Nanobody design against a bacterial cupin domain protein

The starting design was a 125-residue nanobody (VHH) that could not be placed on its target with any confidence. The target was a bacterial (S)-ureidoglycine aminohydrolase cupin domain-containing protein, of which the sequence shown may be a single domain. All structures and binding outcomes here were computed, not measured.

Target sequence: MQEQNLLLANHCLAAASLALDYHDLPAAQTIAGQPRVGTALLGSLGGCNIGVWEMSPSISTDVESDEFFIVLFGDATVSFADGSPELQLSAGSVGHLRAGTATTWTVRQTLRKVYIA

Starting nanobody: QVQLVESGGGSVQAGGSLRLSCAASGSTSSLRVLGWFRQAPGKEREGVAALDLRYGTPYYADSVKGRFTVSLDNAKNTVYLQMNSLKPEDTALYYCAAYSQNPGRRRGDLLDRYWGQGTQVTVSA

Backbone model:
């Protein structure tokens, strides 16, 4: 079954308060706390999916897919295994993550972002 | 290389308190996180509490928030876990964990991870 757009054309929604589908990251990805991830797919445009993603205060690891994102609220640092300069994320941050990049997410305050991937 | 030595485990009645200690020694200057995991019989190891050593931010599992407190003695590189209002479901082997940043390494996680041998906590009903 094909996923329907949550956000219809010529409509808007409040992404910052949107109800999300949550799951916990497995222990293998967990460094500190209990990283809980919320997601909701908003729709597709031009071959990209647009959605909302959120993570609770925690420290976790990930291997990234290609995406751009805009941070709605929160406070976090993204560290890179290859030693590249860290990203300091807060409301209004726009970032780009390349597929295959190994990261550590240090979330100090729940971070919610809109992503394009 | 980092060595971790836990202490403070034991048996206690429900509602009681224990304080765990974990002293880190060796190459400690690059430590990023110091904290605690636990594993009950038949369950996966789970994170309990930890400190981000750079920002001072504590992190807790939902099941322990308000009851457990993690703290650090910087001078001794020792993390403490104060466990109050203990419940039988807190019974587990508690492991100290340390994470350090070492350049250019990847073995399924981004930080080098070190574990202590564990200290048993048993909470009787």

Residue numbers run sequentially along each chain, not by an antibody scheme. Each mutant was built on the running best, initially the starting design, and compared with it.

1. Think of L111→W, in the binder's CDR3, as a large upgrade to predicted binding. With leucine the nanobody had no reliable placement, whereas with tryptophan it settled onto the target. W111 lay against target I31 and T104 and also hydrogen-bonded to that threonine. Tryptophan offers a broad nonpolar face together with a ring NH, a combination that probably suited this pairing of an aliphatic side chain with a hydroxyl-bearing one. The mutant became the running best.

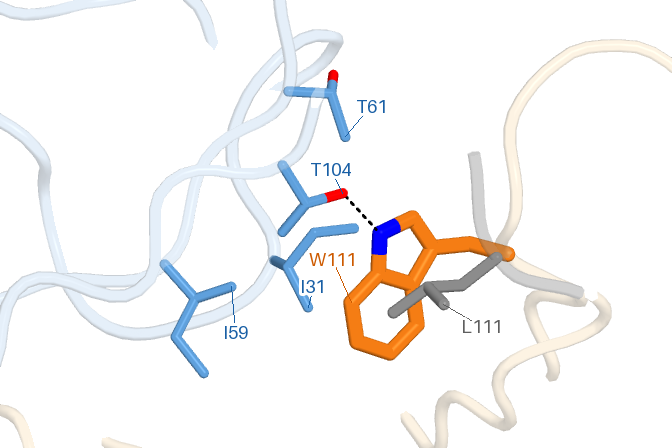
L111→W is shown with target I31, I59, T61 and T104, with the old side chain in gray, the new one in orange and target residues in blue. Here and below, any dashes link polar atoms that lie close in one sampled model; a bond that most other predictions lack is treated as absent in the text.

2. According to the prediction, Y99→L in CDR3 made the binder better at holding the target. Both the tyrosine and the leucine rested on target I31. Elsewhere, binder V33 gained contact with target A32, while a backbone hydrogen bond between binder G104 and target A81 was lost. Since the partner of position 99 stayed the same, a plausible reading was that a wholly nonpolar side chain suited the isoleucine better than one carrying a hydroxyl. The mutation was carried forward alongside W111.

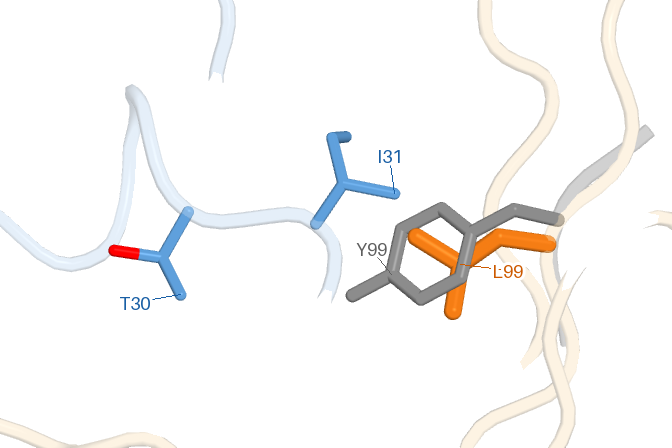
Y99→L is shown with target T30 and I31.

3. The CDR2 mutant Y55→V was annotated as strongly affinity-lowering in the prediction. In the running best, Y55 leaned against target T106 and R108, but with valine no dependable complex emerged. A tyrosine ring can cover a threonine and lie along an arginine side chain, and the short, branched valine probably lacked the reach to do so. Y55 was kept.

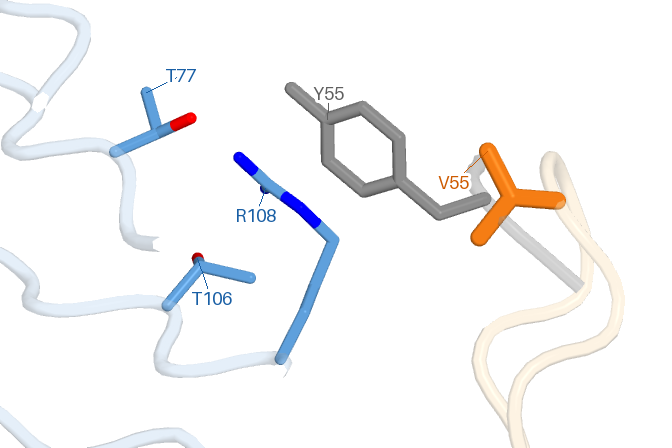
Y55→V is laid onto the earlier design's pose, beside target T77, T106 and R108.

4. Here Y55→R was examined, and predicted binding was greatly diminished by it. The tyrosine's packing against target T106 and R108 again gave way to an uncertain placement of the whole nanobody. Arginine has the length that valine lacks, so reach alone did not seem to be enough. It has no aromatic ring, and it may also have been repelled by the positive charge of target R108. The running best was unchanged.

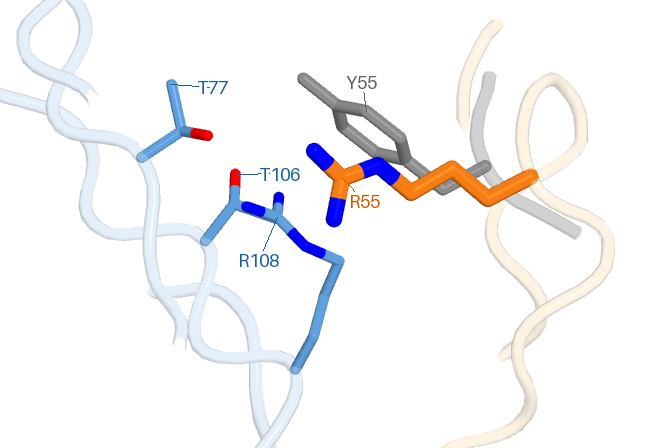
Y55→R is overlaid on the earlier design's pose, with target T77, T106 and R108.

5. Think of D112→Y, in CDR3, as a downgrade to modelled binding. The aspartate had made no persistent contact with the target, while the tyrosine packed against target I31 and hydrogen-bonded to its backbone. However, the nanobody shifted. Binder Y59 met target G33, and binder D62 hydrogen-bonded to target Q34 through both backbone and side chain. In exchange, binder V33 left target A32, binder F37 left target T30, and binder E46 lost its hydrogen bond to target Q34. The new contacts apparently did not repay the loss of the old arrangement, and D112 stayed.

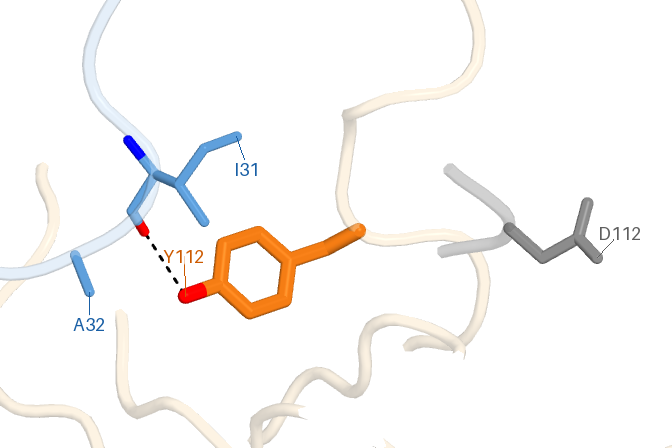
D112→Y is shown with target I31 and A32, with the old binder laid onto the new pose.

6. According to the prediction, the CDR3 reversion W111→L made the binder far worse at holding the target. Without the tryptophan's packing on target I31 and T104 and its hydrogen bond to the latter, the nanobody once more had no well-defined position. Leucine is nonpolar too, but it is smaller and its side chain cannot hydrogen-bond. Binder L99 was still present and evidently could not make up the difference, so W111 was retained.

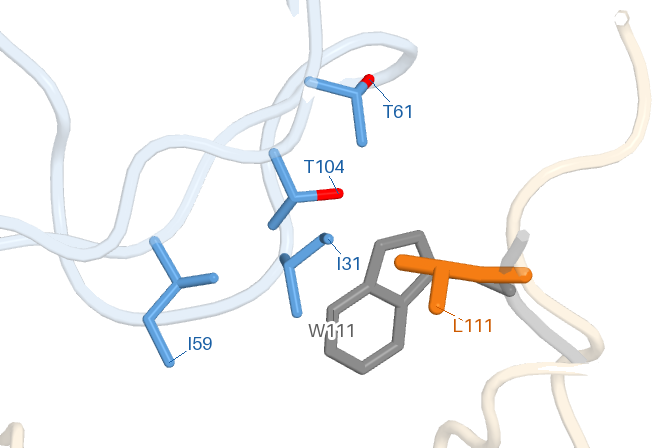
W111→L is shown with target I31, I59, T61 and T104.

7. The CDR3 mutant L110→F was annotated as roughly preserving predicted affinity. The leucine had touched target A81, and the larger phenylalanine spread across target F80, A81, T103 and T104. The backbone hydrogen bond between binder G104 and target A81 also returned. The contacts did not explain why this wider footprint brought no gain, though the site seemed to accept either hydrophobic side chain. The mutation was not carried forward.

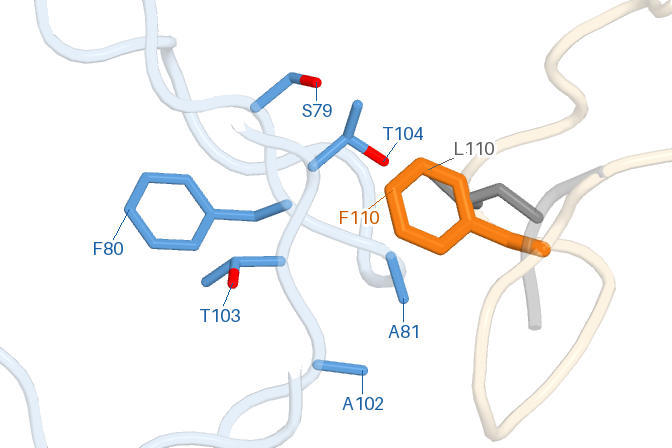
L110→F is shown with target S79, F80, A81, A102, T103 and T104.

8. Here R113→F, in CDR3, was examined, and computed binding was sharply diminished by it. The arginine had only grazed target A28, I31 and T61, yet the phenylalanine mutant could not be placed reliably. Such light contacts did not account for so large a loss. Arginine's charge or flexibility may have helped to support the loop that carries W111. R113 was kept.

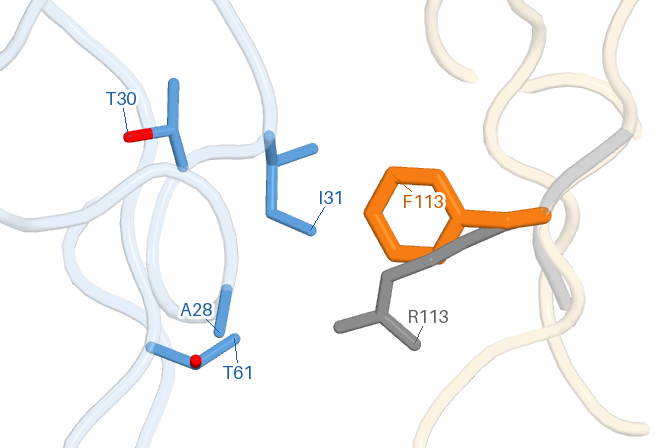
R113→F is laid onto the earlier design's pose, near target A28, T30, I31 and T61.

9. Think of G104→T, in the binder's CDR3, as an essentially neutral mutation for predicted binding. Neither the glycine of the running best nor the threonine that replaced it held a lasting contact with the target. Replacing glycine restricts a loop's backbone, but this loop appeared to accommodate a small polar side chain without clear cost or benefit. The running best kept its glycine.

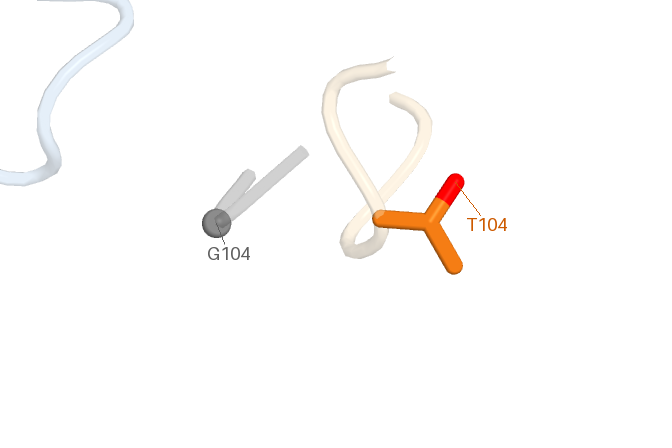
G104→T is shown with the old binder laid onto the new pose and no target residue near enough to draw.

10. According to the prediction, Y55→K in CDR2 made the binder far worse at holding the target. Where tyrosine had sat against target T106 and R108, lysine left the complex without a trustworthy arrangement. Charge repulsion could have contributed, as with arginine, but it could not explain the result with uncharged valine. The simplest inference covering all three was that this patch favored tyrosine's flat aromatic ring. Y55 remained in place.

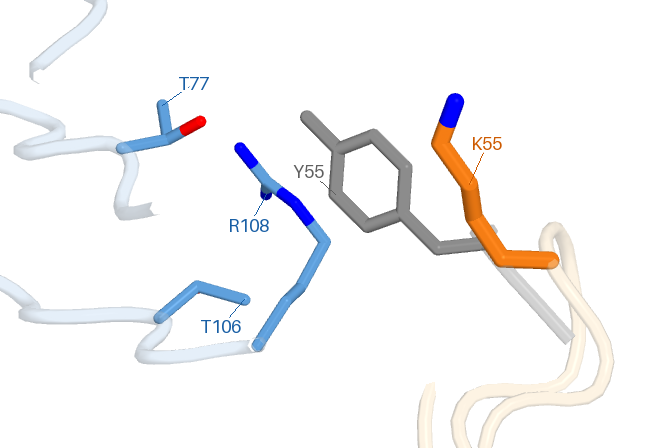
Y55→K is placed on the earlier design's pose, with target T77, T106 and R108.

11. The CDR3 mutant L99→F was annotated as affinity-enhancing in the prediction. Like leucine, phenylalanine packed against target I31. The binder's framework residues F37 and R45 both gained contact with target A27, and the backbone hydrogen bond between binder G104 and target A81 re-formed. Meanwhile binder V33 lost target A32, and binder Y55 lost target R108. Phenylalanine thus outdid leucine, which had outdone tyrosine, suggesting that a ring fitted well here provided it carried no hydroxyl. This mutant, with F99 and W111, became the running best.

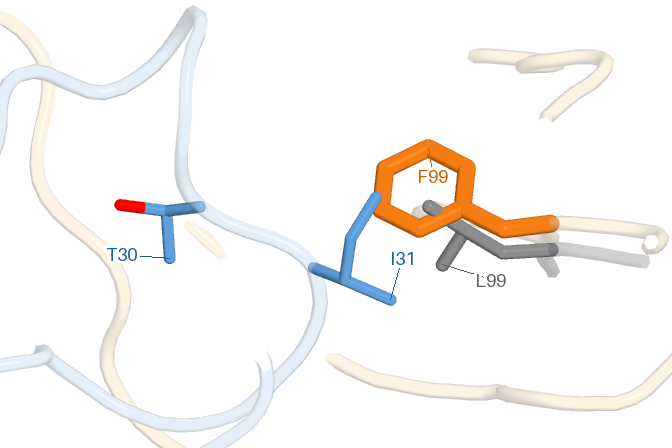
L99→F is shown with target T30 and I31.

12. Here W111→V, in CDR3, was examined, and modelled binding was greatly diminished by it. Valine still reached target I31 but lost both the packing and the hydrogen bond with target T104. Binder L110 picked up contact with that threonine, and binder R113 hydrogen-bonded to the backbone of target A28 and T30. However, binder G104 lost its bond to target A81, and binder D109 came away from target T61. Together with the leucine result, this implied that a smaller aliphatic side chain could not stand in for tryptophan, although the roles of size and hydrogen bonding were not separated. W111 stayed.

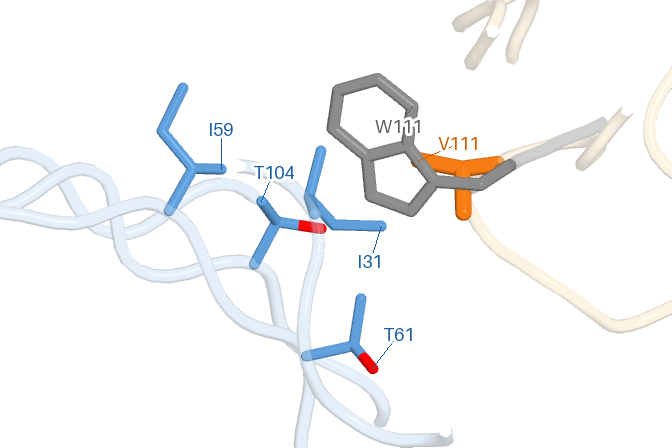
W111→V is shown with target I31, I59, T61 and T104.

13. Think of R113→L, in CDR3, as a large downgrade to expected binding. Arginine's glancing contacts with target A28, I31 and T61 disappeared, and leucine made no stable ones of its own. Binder Y55 regained target R108, and binder Y59 hydrogen-bonded to the backbone of target V107. Against that, binder F37 and R45 lost target A27, and binder D109 lost target T61. Both an aromatic and an aliphatic replacement had now fared badly, which pointed to an indirect role for the charged side chain, perhaps in seating CDR3. The mutation was dropped.

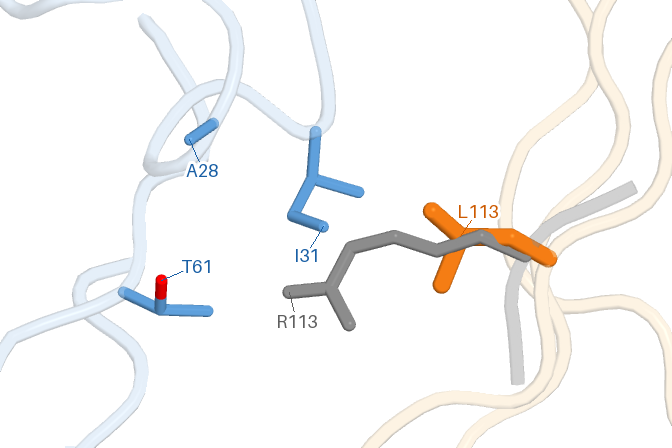
R113→L is shown with target A28, I31 and T61.

14. According to the prediction, R32→P in CDR1 made the binder much worse at holding the target. The arginine had hydrogen-bonded to target T106, whereas proline had no consistent contact. Binder R54 took up a hydrogen bond to that threonine, but binder L110 lost its packing against target S79, F80 and A81. Proline cannot donate a hydrogen bond and constrains the backbone, so the damage may have combined a lost bond with a change in loop shape that was felt as far as CDR3. R32 was retained.

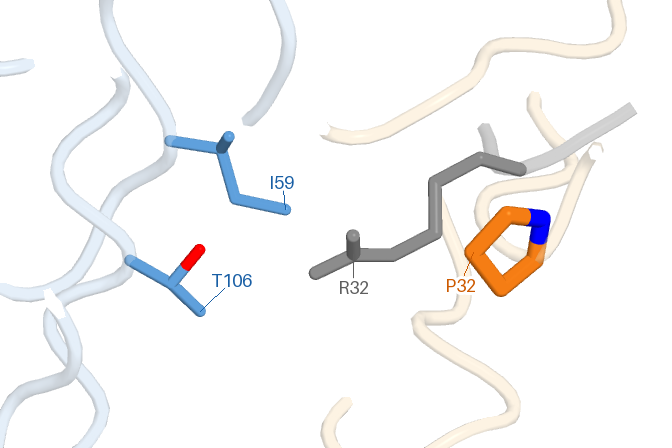
R32→P is shown with target I59 and T106.

15. The CDR2 mutant Y59→M was annotated as leaving computed affinity about the same. Methionine kept the tyrosine's contacts with target P57, S58 and I59 but not with target A32, which binder V33 picked up. Binder Y55 gained a hydrogen bond to target T77 and contact with target R108. Offsetting this, binder F37, G104 and L110 lost their links to target A27, A81 and S79, respectively. A long, flexible nonpolar side chain seemed to cover this surface about as well as a ring. The running best was left as it stood.

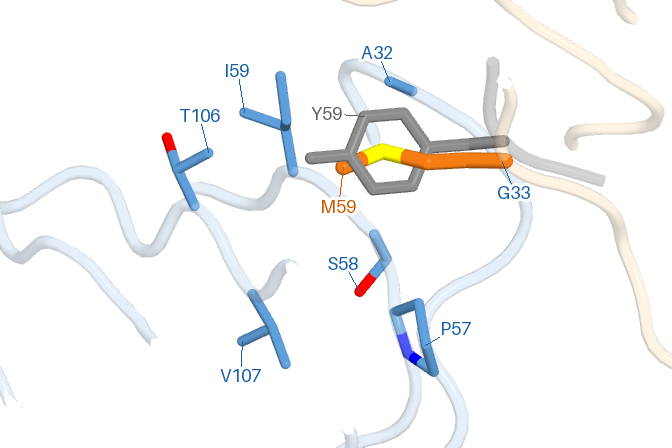
Y59→M is shown with target A32, G33, P57, S58, I59, T106 and V107.

The best design overall was mutant 11, which differed from the start by Y99→F and L111→W. Its predicted binding was far better than that of the starting design, and its interface was modelled with confidence.

Final nanobody: QVQLVESGGGSVQAGGSLRLSCAASGSTSSLRVLGWFRQAPGKEREGVAALDLRYGTPYYADSVKGRFTVSLDNAKNTVYLQMNSLKPEDTALYYCAAFSQNPGRRRGDLWDRYWGQGTQVTVSA

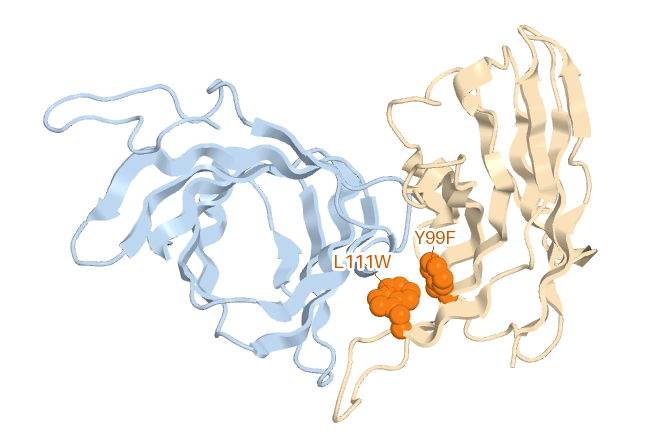
The whole final complex is shown with the target in pale blue, the binder in pale orange and the side chains that differ from the start as orange spheres.

The predictions favored a binder whose CDR3 brought large hydrophobic side chains against the target loop residue I31. Binder position 111 did best with tryptophan, which bridged target I31 and T104 and hydrogen-bonded to the threonine. Position 99 preferred a nonpolar side chain, with phenylalanine ahead of leucine. The predictions also favored keeping the binder's aromatic Y55 and hydrogen-bonding R32 at target T106, as well as its charged R113, despite how little that residue touched.

Around this core, binder L110 covered target S79 to A81 and binder Y59 covered target P57 to I59, and these positions tolerated phenylalanine and methionine, respectively. The final model also held salt bridges from binder R54 to target E86 and from binder D62 to target R36, though no mutation tested them. The predictions disfavored smaller aliphatic residues at binder position 111, valine or a positive charge at 55, hydrophobic replacements at 113, proline at 32 and tyrosine at 112. Added contacts alone were no guarantee of better predicted binding, particularly when they displaced existing ones.